Substitutions in an antibody against a DUF2087 domain-containing protein

The target is a DUF2087 domain-containing protein from Fusibacter ferrireducens: MQQGIERFLDEEGKLKLWPAKKAVQEQIYAHLAQKFTPGRDYTEHEVNAILASWHTFGDLFLLRRGLIESGWLLRERNGSRYWRNPERNEEQA

The starting antibody Fv, numbered sequentially along each chain, is: VH: EVQLVESGGGVVQPGGSLRLSCAVSGFTISRYTMHWVRQAPGKGLDWVSLISSYDGRIYYADSVKGRFTISRDSSKNSLYLQMNSLRTEDTALYYCAKVQPSKSSPSNVGIGIWGQGTMVTVSS VL: DIQMTQSPSSLSASVGDRVTITCRASQSIGGVLNWYQQKPGKAPKLLIYVDTFLQSGVPSRFSGSGSGTDFTLTISSLQPEDFATYYCQQMSESSGTFGPGTKVDIK

Backbone model:
């Protein structure tokens, strides 16, 4: 479903541009969070591979940082495990 | 048609300063992560600094932190490296480098576009 | 800074040989591992990015594997154009540390 962010996505749904407005950034984080399965644990390698697959400008670190800081994705402090925040899964409905 | 052209290298004494420039064409500099990478003659690659895409976060290798300053100027589409308090171990060919964007999946975070380099020699 | 090592530092091989180069991080890296090829007098060329992905235009005889602290570049059948120095690179949000390189020479 389009979420008002389609001008920042390519035809395959990959993020091609980064918006300046934080409200739009939050919508993009919600979009990217949907690429992660609720209830599944991920290694950092797997998170990096998923994020690399869903954007085109070569900065997965911008995206991972934002997913963590926004609370859409959670992790162990040492980066050994990432998982989708169950308290935000219901916000995606 | 993507081009990175470094300039500003030269010979300086220890303690001196140089400012390297990298003029870019074929892309908007603020949309991509940019790096400085150096290589001493006959030696390996030595990462120096990066400035991240969009939000412009800046990071340095420990060996240059406090002495070097990376910056970019979107109006001139250029990357800079101000090098102060130069030491003999800073002698190297300095590359301006850009992450390789890719339409093919997955998106590339590796350094795929390199300039020719500009030589910095620090000797007394 | 995370320290990167490579093994071997150099090797001699014949055309057609299977070549394996390893890269080790000083601690479990949470970032990305890339591989580069460099020939004398030339800028480095990206081969593998995000551990296992092949850069466009790179022959399929190159492959990357590994995780955590240990990573491997494999050349399944060495070709004359593959004699070069190979570097791994740990890329994180705050660094892009290279390994010391592995020189692959003709036997």
């Amino acid at each position: 479903m389009q979420q008002g962010i389609e001008r920042f996505l390519d035809e395959e749904g990959k993020l091609k541009l980064w918006p300046a407005k934080k409200a739009v950034q939050e919508q993009i984080y919600a979009h990217l969070a949907q690429k992660f399965t609720p209830g599944r644990d991920y290694t950092e390698h797997e998170v990096n591979a998923i994020l690399a697959s869903w954007h085109t400008f070569g900065d997965l670190f911008l995206l991972r940082r934002g997913l963590i800081e926004s609370g859409w994705l959670l992790r162990e402090r040492n980066g050994s495990r990432y998982w989708r925040n169950p308290e935000r899964n219901e916000e995606q409905a | 048609e993507v081009q990175l052209v470094e300039s500003g290298g030269g010979v300086v004494q220890p303690g001196g300063s140089l400012r390297l420039s990298c003029a870019v064409s074929g892309f908007t500099i603020s949309r991509y992560t940019m790096h400085w990478v150096r290589q001493a003659p006959g030696k390996g690659l030595d990462w120096v600094s990066l400035i991240s895409s969009y939000d412009g976060r800046i990071y340095y290798a420990d060996s240059v932190k406090g002495r070097f300053t990376i910056s970019r100027d979107s109006s001139k589409n250029s990357l800079y490296l101000q090098m102060n308090s130069l030491r003999t171990e800073d002698t190297a060919l300095y590359y301006c480098a850009k992450v390789q964007p890719s339409k093919s999946s997955p998106s590339n975070v590796g350094i795929g576009i390199w300039g020719q380099g500009t030589m910095v020699t620090v000797s007394s | 800074d995370i320290q990167m090592t490579q093994s071997p530092s150099s090797l001699s091989a014949s055309v057609g040989d299977r070549v394996t180069i390893t890269c080790r991080a000083s601690q479990s890296i949470g970032g990305v591992l890339n591989w580069y090829q460099q020939k004398p007098g030339k800028a480095p060329k990206l081969l593998i990015y995000v551990d296992t992905f092949l850069q466009s235009g790179v022959p399929s005889r190159f492959s990357g594997s590994g995780s955590g602290t240990d990573f491997t570049l494999t050349i399944s059948s060495l070709q004359p154009e593959d004699f070069a120095t190979y570097y791994c690179q740990q890329m994180s949000e705050s660094s892009g540390t290279f390994g010391p390189g592995t020189k692959v020479d003709i036997k």

Every structure and binding effect described here is a computed prediction, not a measurement.

Does heavy-chain Tyr54Ser loosen the antibody's hold on the target? Yes, the predicted hold is weaker, so the starting design remains the reference. In CDR-H2, the tyrosine lies against the target's Trp18 and Phe57. Serine still reaches Trp18, meets the target's Leu62 and hydrogen-bonds to its Asp59, but it loses Phe57, and neighboring heavy-chain Ser53 lets go of Asp59. A small polar group probably cannot replace a ring on this aromatic patch.

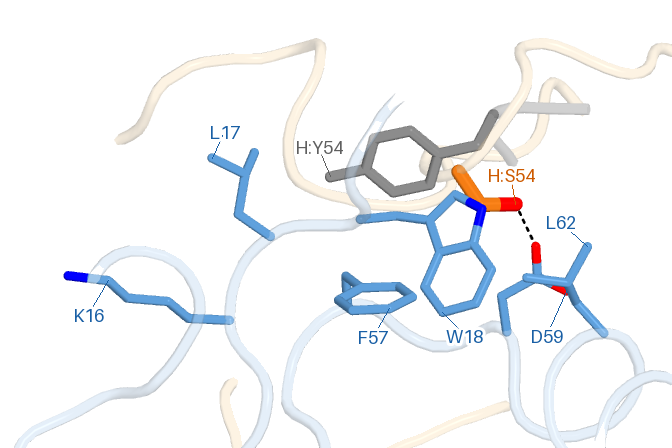
Heavy-chain Tyr54Ser (old side chain gray, new orange) is shown with the target's Trp18, Phe57, Asp59 and Leu62 (blue). The close-ups each come from a single predicted structure, whose polar contacts are dashed; the text follows the consensus of the predictions, so the two can differ.

Would the antibody bind better or worse after heavy-chain Arg57Phe? Much worse, by prediction, and the reference stays. This CDR-H2 arginine forms a salt bridge with the target's Glu69, although it lies against the like-charged target Arg65. Phenylalanine rests on the target's Leu62 and Arg65 but cannot pair with Glu69, and heavy-chain Asp55 loses its salt bridge to Arg65. Disrupting this charged network seems to cost more than new contacts elsewhere repay.

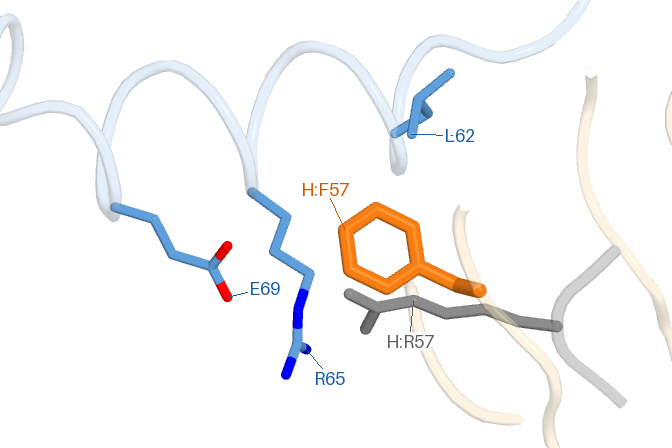
Heavy-chain Arg57Phe is shown with the target's Leu62, Arg65 and Glu69.

Should heavy-chain Pro101Ser + Ser105Pro be a priority to make? No, predicted binding falls, and the pair is dropped. Both sit in CDR-H3. Pro101 only grazes the target's Thr56, whereas serine settles against its Phe57. Ser105 brushes the target's Lys14 and Ser53, and proline brushes only Lys14. Light-chain Val32 also leaves the target's Asn48. Moving a proline could reshape the loop, but this variant cannot show which substitution is responsible.

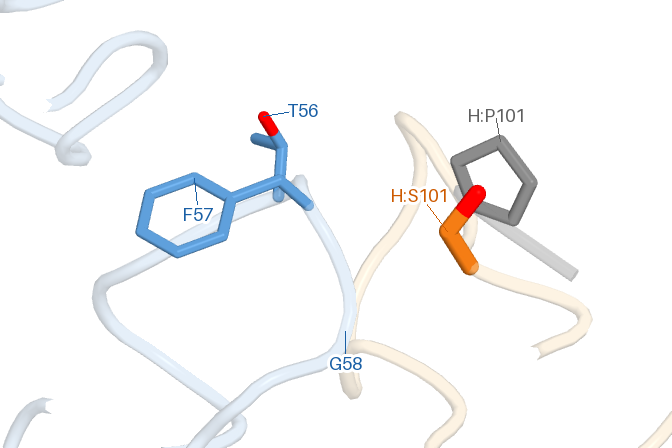
Heavy-chain Pro101Ser is shown with the target's Thr56, Phe57 and Gly58.

Up, down or flat: where does heavy-chain Asp55Glu + light-chain Met91Leu send predicted binding? Up, and this variant becomes the reference. In CDR-H2, glutamate keeps aspartate's contact with the target's Leu62 and its salt bridge to Arg65. In CDR-L3, leucine makes less contact with the target's Phe61 than methionine does. Light-chain Val50 gains the target's Asn48, while heavy-chain Ser53 loses a backbone hydrogen bond to the target's Asp59. The longer acid may reach Arg65 more comfortably, but neither substitution can be credited alone.

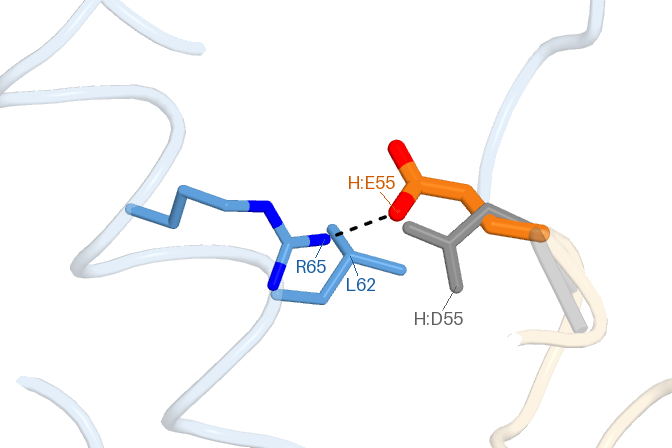
Heavy-chain Asp55Glu is shown with the target's Leu62 and Arg65.

What is the expected affinity change for heavy-chain Asn108Gly? An increase, so the glycine joins the reference. Either residue at this CDR-H3 position only skims the target's Gly58, but the neighbors shift. Heavy-chain Val109 trades the target's Gly58 for Phe61, and heavy-chain Ser107 loses its packing with the target's Ala52 and a hydrogen bond to the His55 backbone. Glycine's backbone freedom may let the loop sit more comfortably.

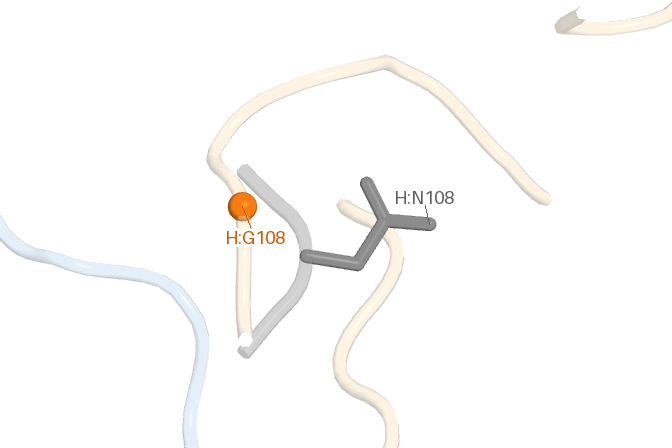
Heavy-chain Asn108Gly is shown with no target residue near enough to draw.

How does heavy-chain Ser107Arg affect affinity for the target? Predicted affinity drops sharply, and the reference is unchanged. This CDR-H3 serine nestles against the target's His55 and Thr56, hydrogen-bonds to the backbone at Thr56 and Gly58, and pairs its own backbone with that of the target's Ala52. With arginine, the complex cannot be modelled reliably, so its contacts are unknown. A long, charged side chain probably does not fit so snug a site.

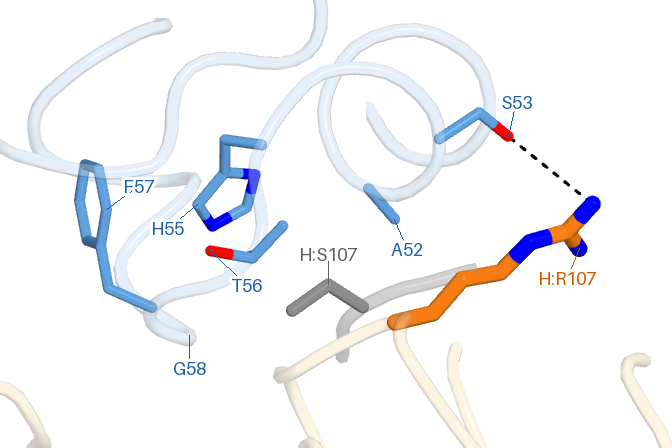
Heavy-chain Ser107Arg is shown with the target's Ala52, His55, Thr56 and Gly58.

Does light-chain Val50Phe weaken the antibody's grip? Yes, the modelled grip is weaker, so valine stays. In CDR-L2, valine touches the target's Asn48, and phenylalanine spreads onto His45 and Ala49 of the same helix. However, light-chain Asp51 and Phe53 lose their own packing with those residues, and light-chain Gly30 switches its backbone hydrogen bond from the target's Arg64 to Asn48. The ring seems to take over surface its neighbors already cover.

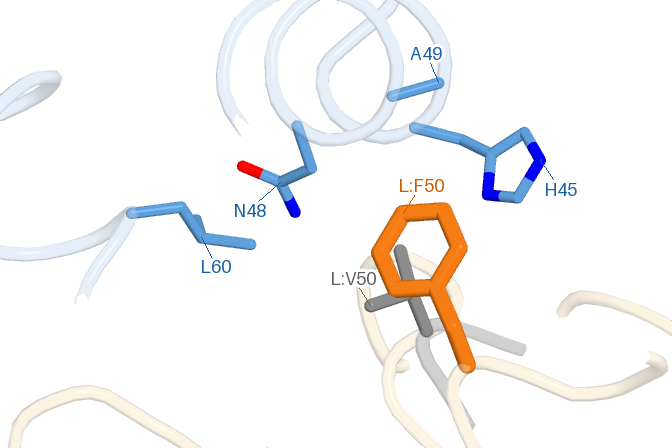
Light-chain Val50Phe is shown with the target's His45, Asn48 and Ala49.

Would binding be better or worse after heavy-chain Pro101Ser alone? Better, by prediction, and the variant becomes the reference. Proline now lies against the target's Phe57, as does serine. Next door, heavy-chain Ser102 gains a backbone-to-backbone hydrogen bond with the target's Thr56, and heavy-chain Ser107 swaps its bond to the target's Gly58 backbone for one to His55. Removing proline's constraint may let CDR-H3 align with this target loop. That points to Ser105Pro as the earlier pair's problem, although the reference has since changed.

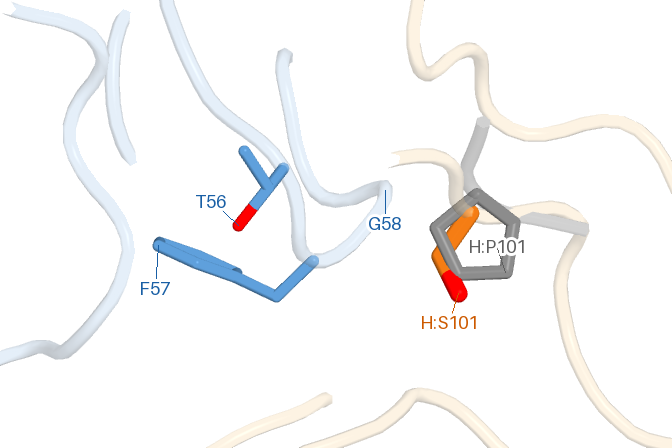
Heavy-chain Pro101Ser is shown beside the target's Thr56, Phe57 and Gly58.

Does heavy-chain Glu55Gly + Val99Lys deserve priority? No, predicted binding falls steeply, and both are discarded. In the reference, Glu55 touches the target's Leu62 and pairs with its Arg65, while Val99 in CDR-H3 sits against the target's Gly58. The variant yields no dependable model of the complex. Losing the salt bridge or forcing a charge into a close nonpolar contact could each be responsible.

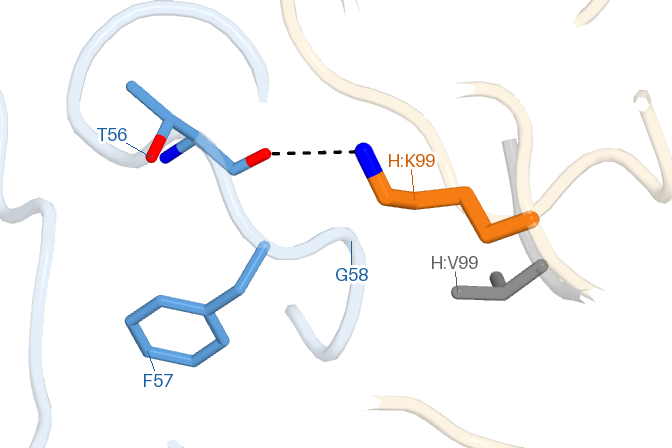
Heavy-chain Val99Lys is shown with the target's Thr56, Phe57 and Gly58.

Is predicted binding up, down or flat with light-chain Leu91Gln? Flat, so leucine is retained. Both side chains merely graze the target's Phe61, and heavy-chain Val109 loses contact with the target's Leu60. With so little contact, this position apparently accepts a neutral polar residue about as readily as a hydrophobic one.

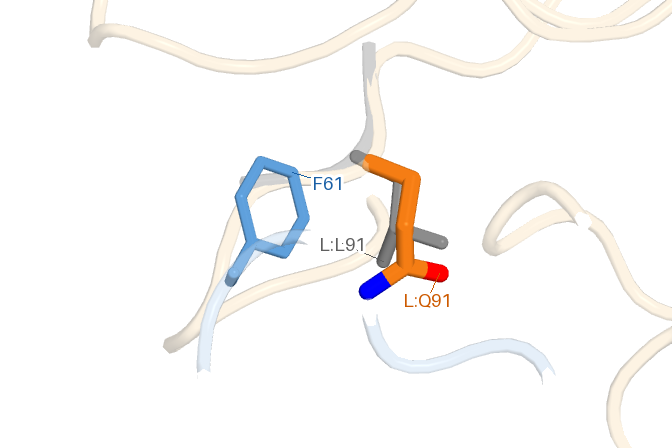
Light-chain Leu91Gln is shown with the target's Phe61.

What affinity change is expected from heavy-chain Lys103Asn? None to speak of, and the reference stands. This CDR-H3 residue hydrogen-bonds to the target's Lys14 through its backbone, which asparagine does just as lysine does. That probably explains why the side chain's charge matters little.

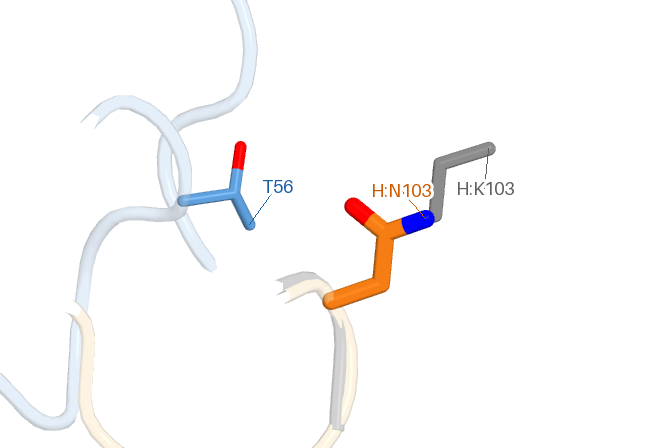
Heavy-chain Lys103Asn is shown with the target's Thr56.

What does heavy-chain Pro106Lys do to affinity? Computed affinity decreases greatly, so proline stays. In CDR-H3, its ring rests on the target's Ala52. Lysine gives that up for a hydrogen bond to the target's Ser53, and heavy-chain Tyr54 loses both its contact with the target's Leu17 and its hydrogen bond to the Trp18 backbone. Proline probably supplies a compact nonpolar face and a loop shape that a flexible, charged residue cannot.

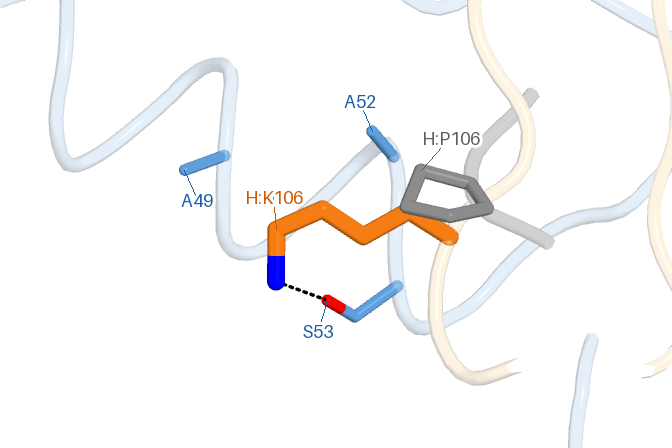
Heavy-chain Pro106Lys is shown with the target's Ala49, Ala52 and Ser53.

Does heavy-chain Thr33Val reduce the hold on the target? No, the predicted hold is about the same, and the reference is kept. In CDR-H1, threonine only brushes the target's Asp59, while the similarly sized valine sits more fully against it. Heavy-chain Ser53 regains its backbone hydrogen bond to Asp59, and light-chain Val32 meets the target's Asn48. Heavy-chain Glu55 and Val109, however, lose the target's Leu62 and Leu60, respectively. The gains and losses appear to cancel.

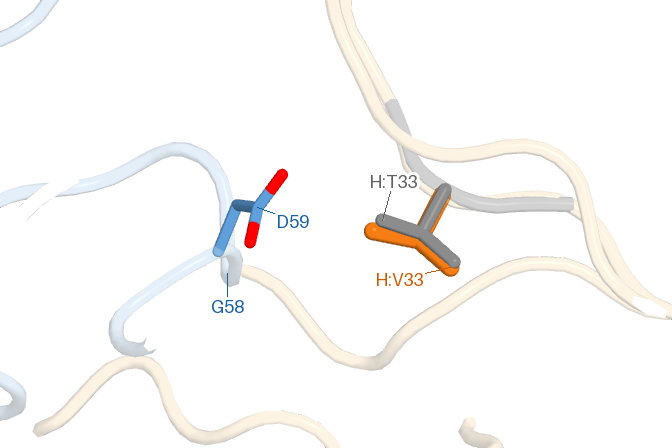
Heavy-chain Thr33Val is shown with the target's Gly58 and Asp59.

Would the antibody bind better or worse with heavy-chain Ser107Asn? Worse, the prediction says, so serine remains. Asparagine keeps the backbone pairing with the target's Ala52, the hydrogen bond to its His55 backbone and the packing with His55 and Thr56. Yet both this residue and heavy-chain Ser102 lose their hydrogen bonds to the Thr56 backbone. Together with the arginine variant, this suggests a site sized for serine, where more bulk costs more.

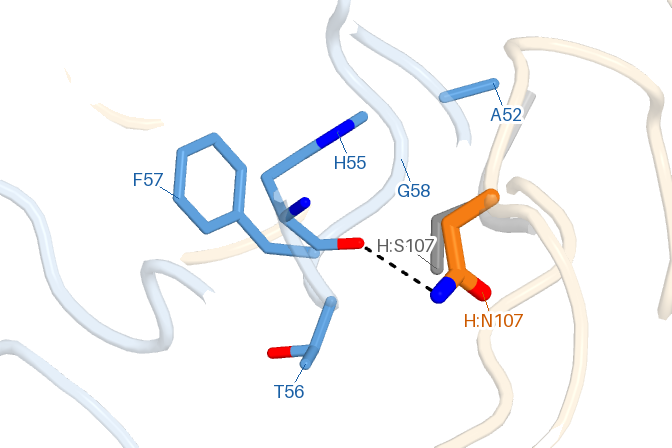
Heavy-chain Ser107Asn is shown with the target's Ala52, His55 and Thr56.

Should light-chain Leu91Lys + Ser92Leu be prioritized? No, predicted binding falls a long way, and the reference holds. Lysine presses more closely on the target's Phe61 than leucine does, while either residue at position 92 only skims it. Elsewhere in the light chain, Asp51 loses its hydrogen bond to the target's His45, Gly30 switches from the target's Arg64 to Asn48, and Val32 replaces Val50 against Asn48. A positive charge near the target's Arg64 and Arg65 may be unwelcome, but added bulk at position 92 could also shift the chain.

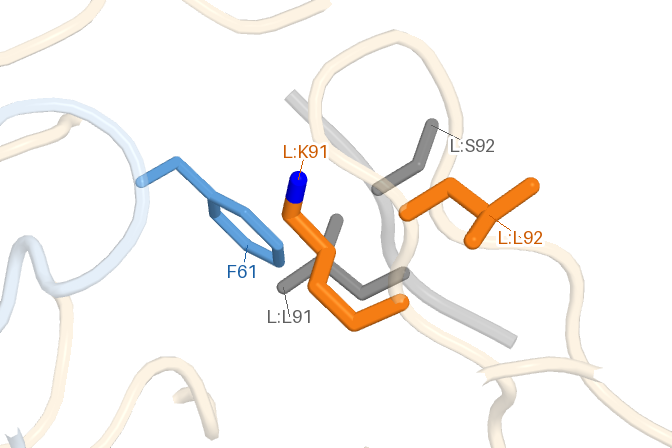
Light-chain Leu91Lys + Ser92Leu is shown with the target's Phe61.

The best design overall carries heavy-chain Asp55Glu + Pro101Ser + Asn108Gly and light-chain Met91Leu. It is predicted to bind far better than the starting antibody, with a confidently modelled interface.

Its sequence is: VH: EVQLVESGGGVVQPGGSLRLSCAVSGFTISRYTMHWVRQAPGKGLDWVSLISSYEGRIYYADSVKGRFTISRDSSKNSLYLQMNSLRTEDTALYYCAKVQSSKSSPSGVGIGIWGQGTMVTVSS VL: DIQMTQSPSSLSASVGDRVTITCRASQSIGGVLNWYQQKPGKAPKLLIYVDTFLQSGVPSRFSGSGSGTDFTLTISSLQPEDFATYYCQQLSESSGTFGPGTKVDIK

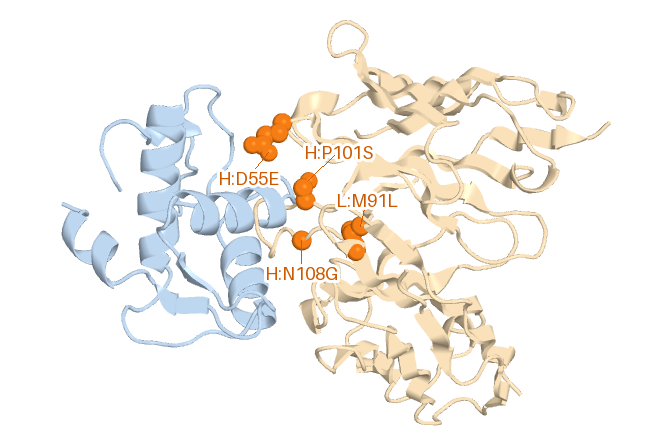
The final complex is shown with the target pale blue, the antibody pale orange and the side chains that differ from the start as orange spheres.

Against this target, the predictions favor a CDR-H3 that fits closely along the target's Ala52 to Phe61 and hydrogen-bonds to its backbone. That means a small hydroxyl side chain at heavy-chain 107, proline at 106, and the freedom of serine at 101 and glycine at 108. In CDR-H2, they favor an aromatic residue at 54 for the target's Trp18 and Phe57, an acid at 55 for its Arg65, and arginine over phenylalanine at 57, even though the final model lacks the salt bridge to the target's Glu69. On the light chain, they favor a compact residue at 50, leaving room for Asp51 and Phe53 on the target's helix. Glu93, never varied, also pairs with the target's Arg65.

Heavy-chain 33 and 103 and light-chain 91 tolerate the neutral replacements tried singly. The predictions disfavor larger side chains at heavy-chain 107 and light-chain 50 and lysine at heavy-chain 106. Heavy-chain Ser105Pro, Glu55Gly and Val99Lys and light-chain Leu91Lys and Ser92Leu are also suspect, though each is tried only in a pair.